The target was a protein N-acetyltransferase of the RimJ/RimL family, with this sequence: MLILETSRLVLRPWQDGDRTPFAAINADAQVRQYYYPSLLTAAETDELIDEANGQLAREGFGFLAVERKADGALIGGAGLSRPGPEVPGDFPLEIGWILGRAYWRQGYAAEISRRCLDFAWQELHADCLIGYTSAINTPSRRAMEKIGMIHVGDGDFDDITVPPGNILRPHVLYRIDRPKREIHE

The starting design was a minibinder of 92 residues: MKLEEAKEESLKLLEEKAKNDKKFEKFYKVSKKFINYLIEHLKTKEQKESFKEFLKENKELVKNPDVSFEEKYETTMETFAKFYHEVRHNRK

Structure prediction before any mutation:
Amino acid sequence: MLILETSRLVLRPWQDGDRTPFAAINADAQVRQYYYPSLLTAAETDELIDEANGQLAREGFGFLAVERKADGALIGGAGLSRPGPEVPGDFPLEIGWILGRAYWRQGYAAEISRRCLDFAWQELHADCLIGYTSAINTPSRRAMEKIGMIHVGDGDFDDITVPPGNILRPHVLYRIDRPKREIHE
Amino acid sequence: MKLEEAKEESLKLLEEKAKNDKKFEKFYKVSKKFINYLIEHLKTKEQKESFKEFLKENKELVKNPDVSFEEKYETTMETFAKFYHEVRHNRK
Repeated sequence: MLILETSRLVLRPWQDGDRTPFAAINADAQVRQYYYPSLLTAAETDELIDEANGQLAREGFGFLAVERKADGALIGGAGLSRPGPEVPGDFPLEIGWILGRAYWRQGYAAEISRRCLDFAWQELHADCLIGYTSAINTPSRRAMEKIGMIHVGDGDFDDITVPPGNILRPHVLYRIDRPKREIHE
Repeated sequence: MKLEEAKEESLKLLEEKAKNDKKFEKFYKVSKKFINYLIEHLKTKEQKESFKEFLKENKELVKNPDVSFEEKYETTMETFAKFYHEVRHNRK
């Protein structure tokens, strides 16, 4: 059972009690405005949760439920995944997160992301990670830059799974390499 | 015909075209990623049978000299997107 901790948060496998609050996060238009499809139904959220737990069981890493220690609230999801087929190139790992609107601008995304990077470097022995998002997703781009990811200039791509003409179709690719000065066993 | 045979035939065709025409290099690489992903993630027999039939039909589309490269590419990718949305919900 994979559990990652920060000072304020626990990243853990999804549980049945997470389904309702995570469905509420995925039904929030402000949260989902940069994703296609934008809103998810409760059934679609359940499928996402089941696949996330399935990947965790198969590979020992995945998209984890994020629980706040102070009150036990489910604040979102975050973790490492294999990039989808829509991403050009052959990258083994991606990082991603989605937080409920009530939990924005409290430093949680950076806290989560840095813990996931440490896990990737120390436990998975990864050499690099990518992140990618719609080109108009300025908040996510800023968050990736804040944790040290670099925009790959020739990595811009159209996500073919988003319909032609949709404003979300152009995507940007970010990358971060393992820091050499922080090498541990 | 089995799904794995349909995959092999589709990828062999695209790989051969990529050796002879630079435009097909991206087509081949993207198709390989989508085909491998979808075979791994489609759940039901009905989904897998539909995907197999798509691969068979799409092979004939790709061979057809009367269809433009752009129509071949766009039609193929649009269908990959359809199957992708049956199995994956975006969270990024």

All structures and binding outcomes described here were computed rather than measured. In the starting model, the binder's second and fourth helices lay against two target loops, one around P85 and the other around I160 and T161. Binder residues K33, F34 and Y37 made the contacts from helix 2, and M77, A81, Y84 and H85 made those from helix 4. The binder's C-terminal tail, residues 89 to 92, reached a mixed target surface that included acidic E44, E47 and E94 and hydrophobic L48 and F63. Each mutant was compared with the parent sequence, meaning the best design up to that point.

The first mutant combined K33Y and F34N in helix 2 with K92Q in the tail, and predicted affinity fell sharply. In the parent, K33 hydrogen-bonded to the target backbone at V87 and G89, F34 bridged the two target loops, and K92 formed a salt bridge with target E94. The mutant could not be placed reliably on the target, so the loss of these interactions is only a plausible explanation.

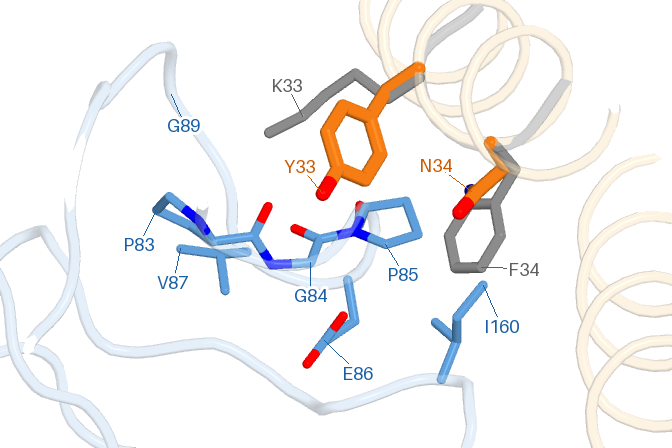
K33Y and F34N are laid onto the parent's pose near target P85, V87, G89 and I160, with old side chains in gray, new ones in orange and target residues in blue. These views use one predicted model apiece and draw its polar contacts as dashes; the description keeps to bonds found in a majority of the models.

The combination of K33R, F34L and H89V was predicted to be deleterious. Arginine still hydrogen-bonded to the target backbone, but leucine kept only target P85 and I160, giving up the phenylalanine's contacts with E86 and T161. In the tail, valine lost the histidine's hydrogen bond to target E47. The binder also shifted, and no single substitution can be blamed.

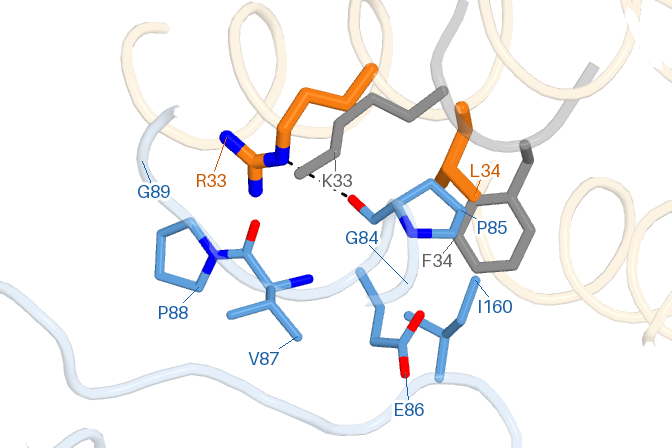
K33R and F34L are shown with target P85, E86, V87, P88 and I160.

With H85Y alone, in helix 4, predicted affinity decreased. The histidine had rested against target Y36 and T161 while hydrogen-bonding to the T161 backbone. Tyrosine preserved both interactions with T161 but lost Y36, and the binder moved, suggesting that the larger ring fitted this spot less well.

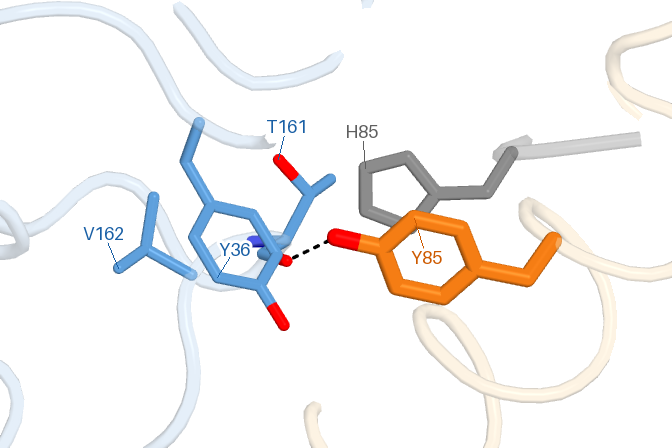
H85Y is shown with target Y36, T161 and V162.

H85V, at the same position, was predicted to be deleterious. Valine still touched target T161, but its short, nonpolar side chain cannot form a hydrogen bond, and it did not reach target Y36. Both losses may have contributed.

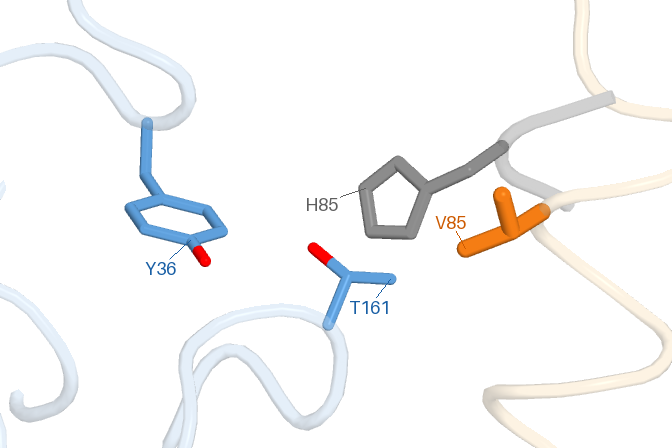
H85V is shown with target Y36 and T161.

The tail substitution N90D was predicted to be neutral and was not kept. Aspartate retained the hydrogen bond from the binder's backbone to target R32 but lost the asparagine's bond to the backbone of target Y36. That second bond apparently contributed little.

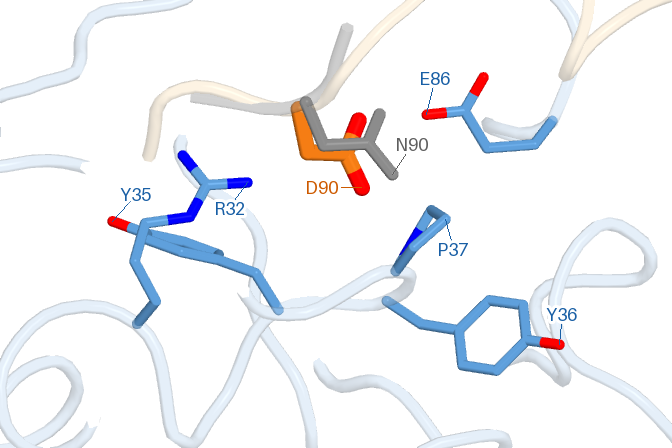
N90D is shown with target R32, Y35 and Y36.

With N90W, predicted affinity increased. The asparagine's hydrogen bonds to target R32 and Y36 disappeared, and the tryptophan instead settled against target L48, F63, G96 and W97 and hydrogen-bonded to S81. An indole offers a broad nonpolar face and a hydrogen-bond donor, which probably suited this largely hydrophobic patch.

The N90W mutant became the parent sequence, with a rearranged tail. Binder H89 released target E44 and E47, which now formed salt bridges with binder R88. Binder R91 paired with target E94, and binder K92 with target D159.

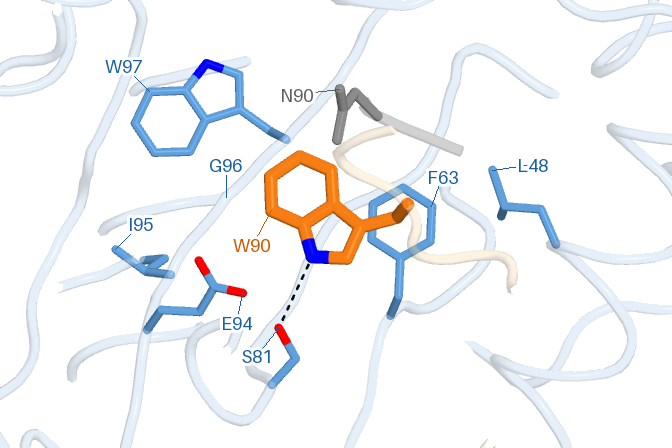
N90W is shown with target L48, F63, S81, G96 and W97, with the old binder laid onto the new pose.

Together, K43Y, Y84H and R88Y were predicted to be strongly deleterious. Binder position 43, in a loop, had no stable target contact with either side chain, and histidine at 84 kept the tyrosine's contacts with target P85 and T161. Tyrosine at 88 lost the arginine's salt bridges, and binder W90 lost its bond to target S81. A disturbed tail may explain part of the decline.

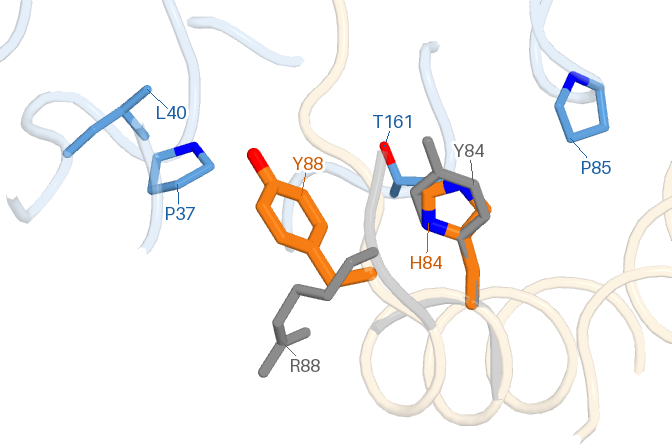
R88Y and Y84H are shown with target L40, P85 and T161, with the old binder laid onto the new pose.

Predicted affinity fell steeply when K33H, Y37V and H41K were made in helix 2. In the parent, K33 and Y37 both lay against target P85, while H41 only grazed target E51. No dependable pose emerged for the mutant. Shorter side chains at 33 and 37 may have loosened the hold on the target's P85 loop.

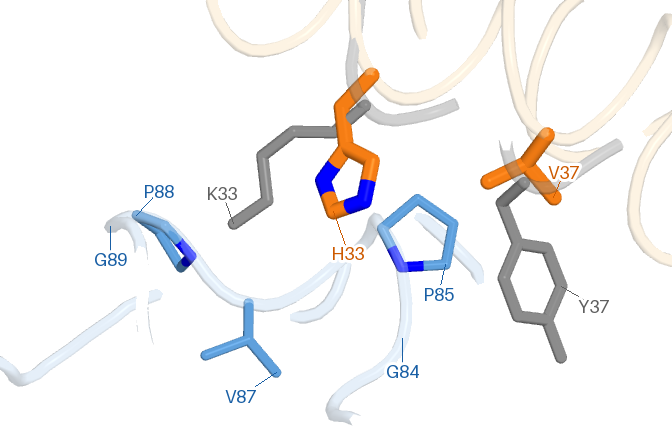
K33H and Y37V are shown with target P85, V87 and G89.

A mutant carrying V30P, K33P and K92R had lower predicted affinity. Position 30 lost a faint contact with target I160, and proline at 33 touched target P85 without the lysine's hydrogen bonds. Residue 92 moved from target D159 and T161 to F63, S81 and E94. Proline lacks the backbone NH that helices rely on, so helix 2 may also have been strained.

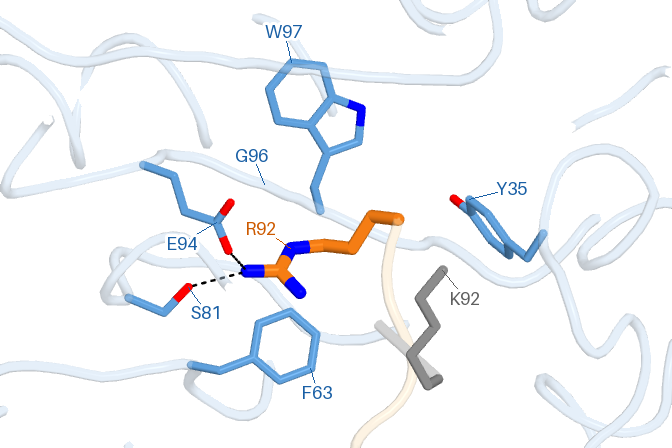
K92R is shown with target F63, S81 and E94, with the old binder laid onto the new pose.

Y37D, R88H and K92R were jointly predicted to be deleterious. Aspartate still met target P85, although it offers much less nonpolar surface than tyrosine, and histidine at 88 lost the salt bridges to target E44 and E47. Residue 92 again traded target D159 for E94. In both K92R mutants, binder W90 lost its bond to target S81, hinting that the arginine competed for the same region.

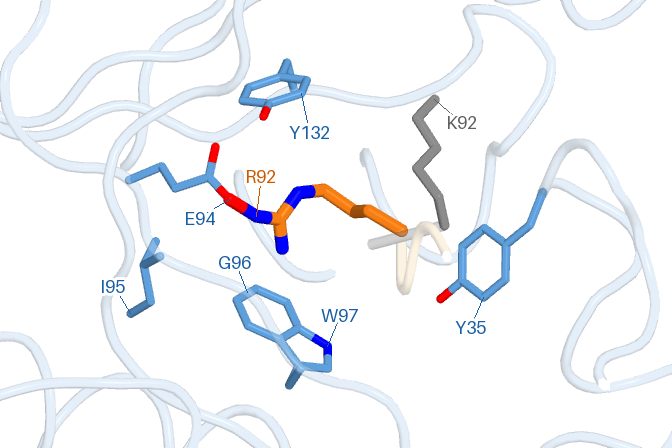
K92R is shown with target E94, G96 and Y132, with the old binder laid onto the new pose.

R91K alone left predicted affinity essentially unchanged, and the parent sequence was retained. The arginine had paired with target E94 and hydrogen-bonded to the backbone of target I95 and Y132. Lysine instead formed a salt bridge with target D159 and a hydrogen bond to T161. The exchange seems to have been roughly even, although binder R88 also lost its salt bridge to target E44.

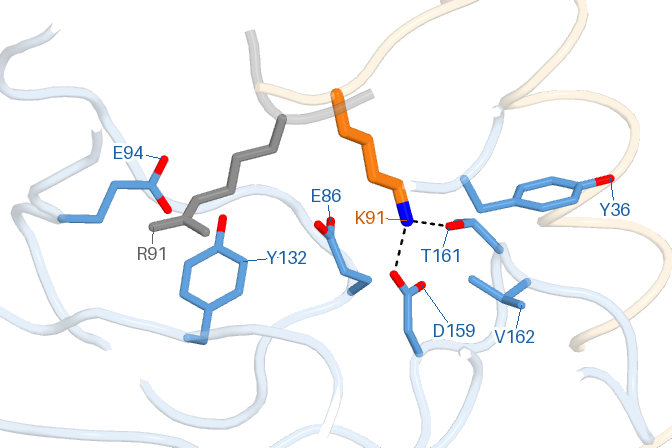
R91K is shown with target E94, Y132, D159 and T161.

H85K, in helix 4, decreased predicted affinity. Lysine kept the contact and backbone hydrogen bond with target T161 but not the contact with target Y36. Tyrosine, valine and lysine had thus all lost Y36 and shifted the pose, suggesting that histidine's value lay in engaging both target residues at once.

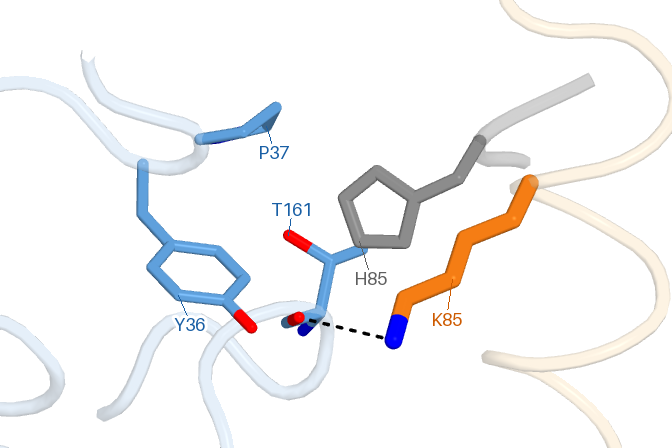
H85K is shown with target Y36, P37 and T161.

When K33R and F34L were combined with R91N, predicted affinity fell markedly. Arginine at 33 still bonded to the target backbone, while leucine again missed target E86 and T161. The short, uncharged asparagine lost the salt bridge to target E94 and found no lasting replacement. Weakening helix 2 and the tail together could account for the large decline.

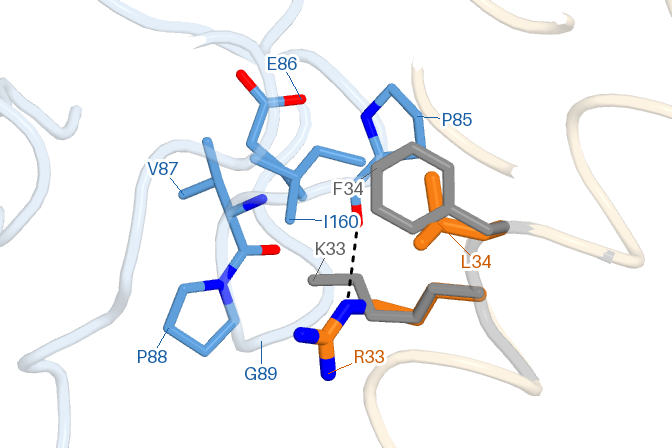
K33R and F34L are shown with target P85, V87, P88 and I160, with the old binder laid onto the new pose.

The loop substitution K43Q was predicted to be deleterious. Neither lysine nor glutamine made a consistent contact with the target, so local contacts do not explain the result. The pose did shift, taking binder R88 away from target E44, but the neutral R91K mutant had lost that pairing too.

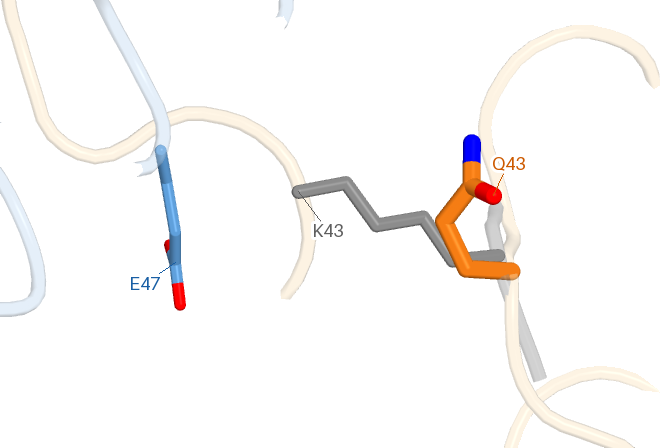
K43Q is shown with target E47.

H89Q, in the tail, caused a large decrease in predicted affinity. Histidine had only brushed target L48, S81, R82 and E94, and glutamine made similarly faint contact with target E44 and E47. The effect may have been indirect, since binder W90 lost target F63 and binder R88 lost target E44 as the pose changed.

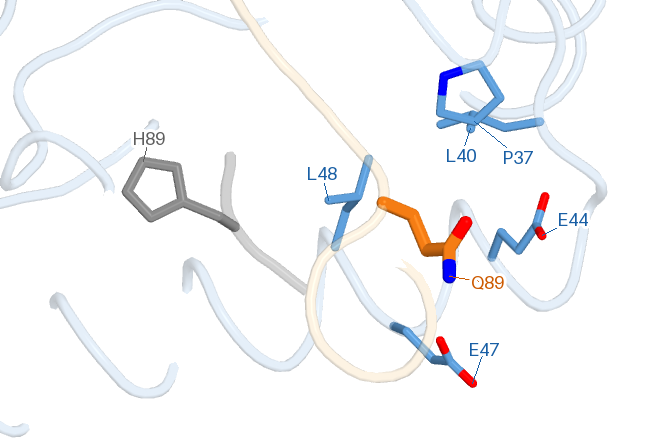
H89Q is shown with target E44, E47 and L48, with the old binder laid onto the new pose.

The mutant with K43E, Y84V and R88K was predicted to bind far more weakly. Position 43 remained without a stable partner, and valine at 84 kept target T161 but lost P85, no longer spanning the two loops. Lysine at 88 preserved the positive charge but not the arginine's salt bridges. The separate effects of the substitutions were not resolved.

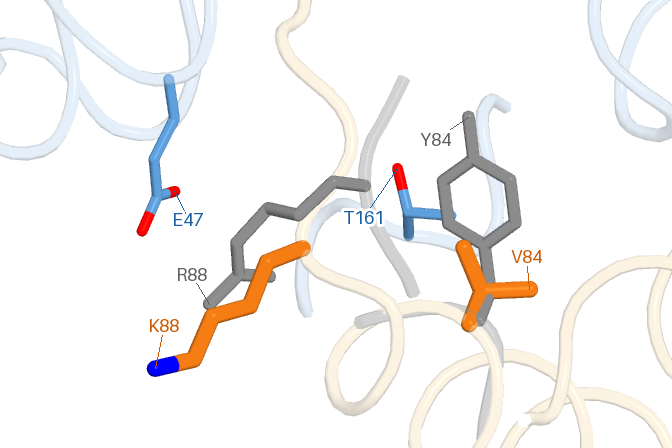
R88K and Y84V are shown with target E47 and T161, with the old binder laid onto the new pose.

K33E, R88A and R91K together were predicted to be highly deleterious. Glutamate at 33 could not donate the lysine's hydrogen bonds and placed a negative charge near target D90. Alanine removed the salt bridges at 88, and lysine at 91 only skimmed target E86, E94 and Y132. Because R91K alone had been neutral, the other two substitutions are the likelier causes.

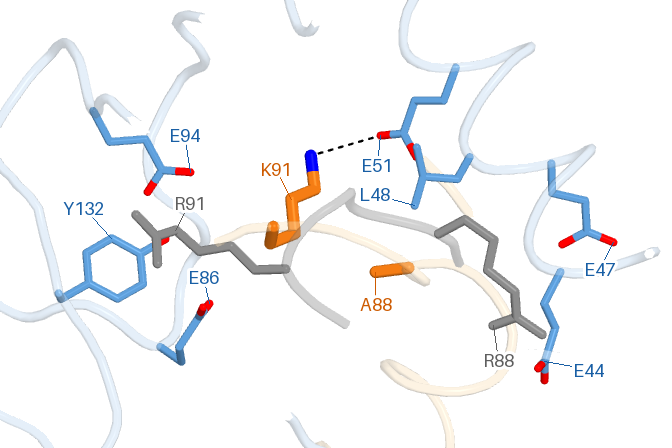
R91K and R88A are shown with target E44, E47, E94 and Y132.

V30I, H89P and R91K together were predicted to be beneficial, and this mutant became the parent sequence. Isoleucine at 30 lost the valine's faint contact with target I160. Proline at 89 replaced the histidine's glancing contacts by nestling against target E47 and L48, while residue 91 moved from target E94 to D159 and T161. Binder R88 again let go of target E44. Proline restricts the backbone and may have steadied the tail, but neither H89P nor V30I was tested alone, so the gain belongs to the combination.

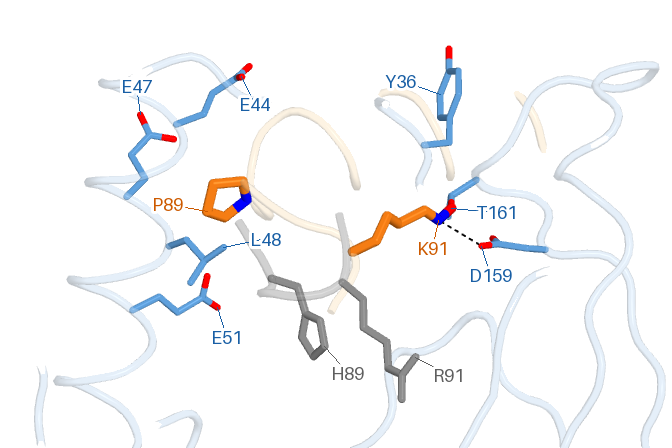
R91K and H89P are shown with target E47, L48, D159 and T161.

The best design overall carried V30I, H89P, N90W and R91K, and its predicted affinity was far above that of the starting design. Its interface was modelled with confidence, and its sequence was: MKLEEAKEESLKLLEEKAKNDKKFEKFYKISKKFINYLIEHLKTKEQKESFKEFLKENKELVKNPDVSFEEKYETTMETFAKFYHEVRPWKK

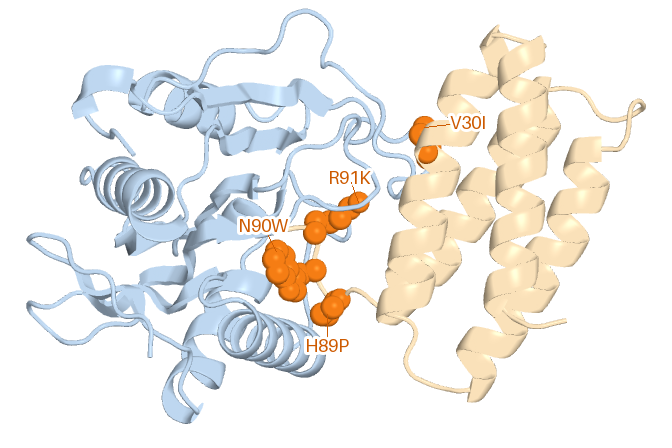
The whole final complex is shown with the target in pale blue, the binder in pale orange and the side chains that differ from the start as orange spheres.

Against this target, the predictions favor a binder that holds the P85 loop and the I160 and T161 loop together. On the binder, that means lysine at 33 to donate hydrogen bonds to the target backbone, aromatic rings at 34, 37 and 84 around target P85, and methionine at 77 against target I160. Histidine is preferred at binder position 85, where it reaches both target Y36 and T161. In the tail, the clearest single gain came from a large aromatic residue at 90, which in the final model lay against target L40 and L48. It is well accompanied by proline at 89 and by a positive side chain at 91 that can pair with target D159 or E94.

The predictions disfavor replacing binder H85 with tyrosine, valine or lysine, and placing glutamine at 43 or 89. With less certainty, because the evidence came from combined substitutions, they also argue against an acidic residue at 33, prolines within helix 2, smaller side chains at the aromatic positions, and replacing binder R88, even though its salt bridges did not persist in the best design.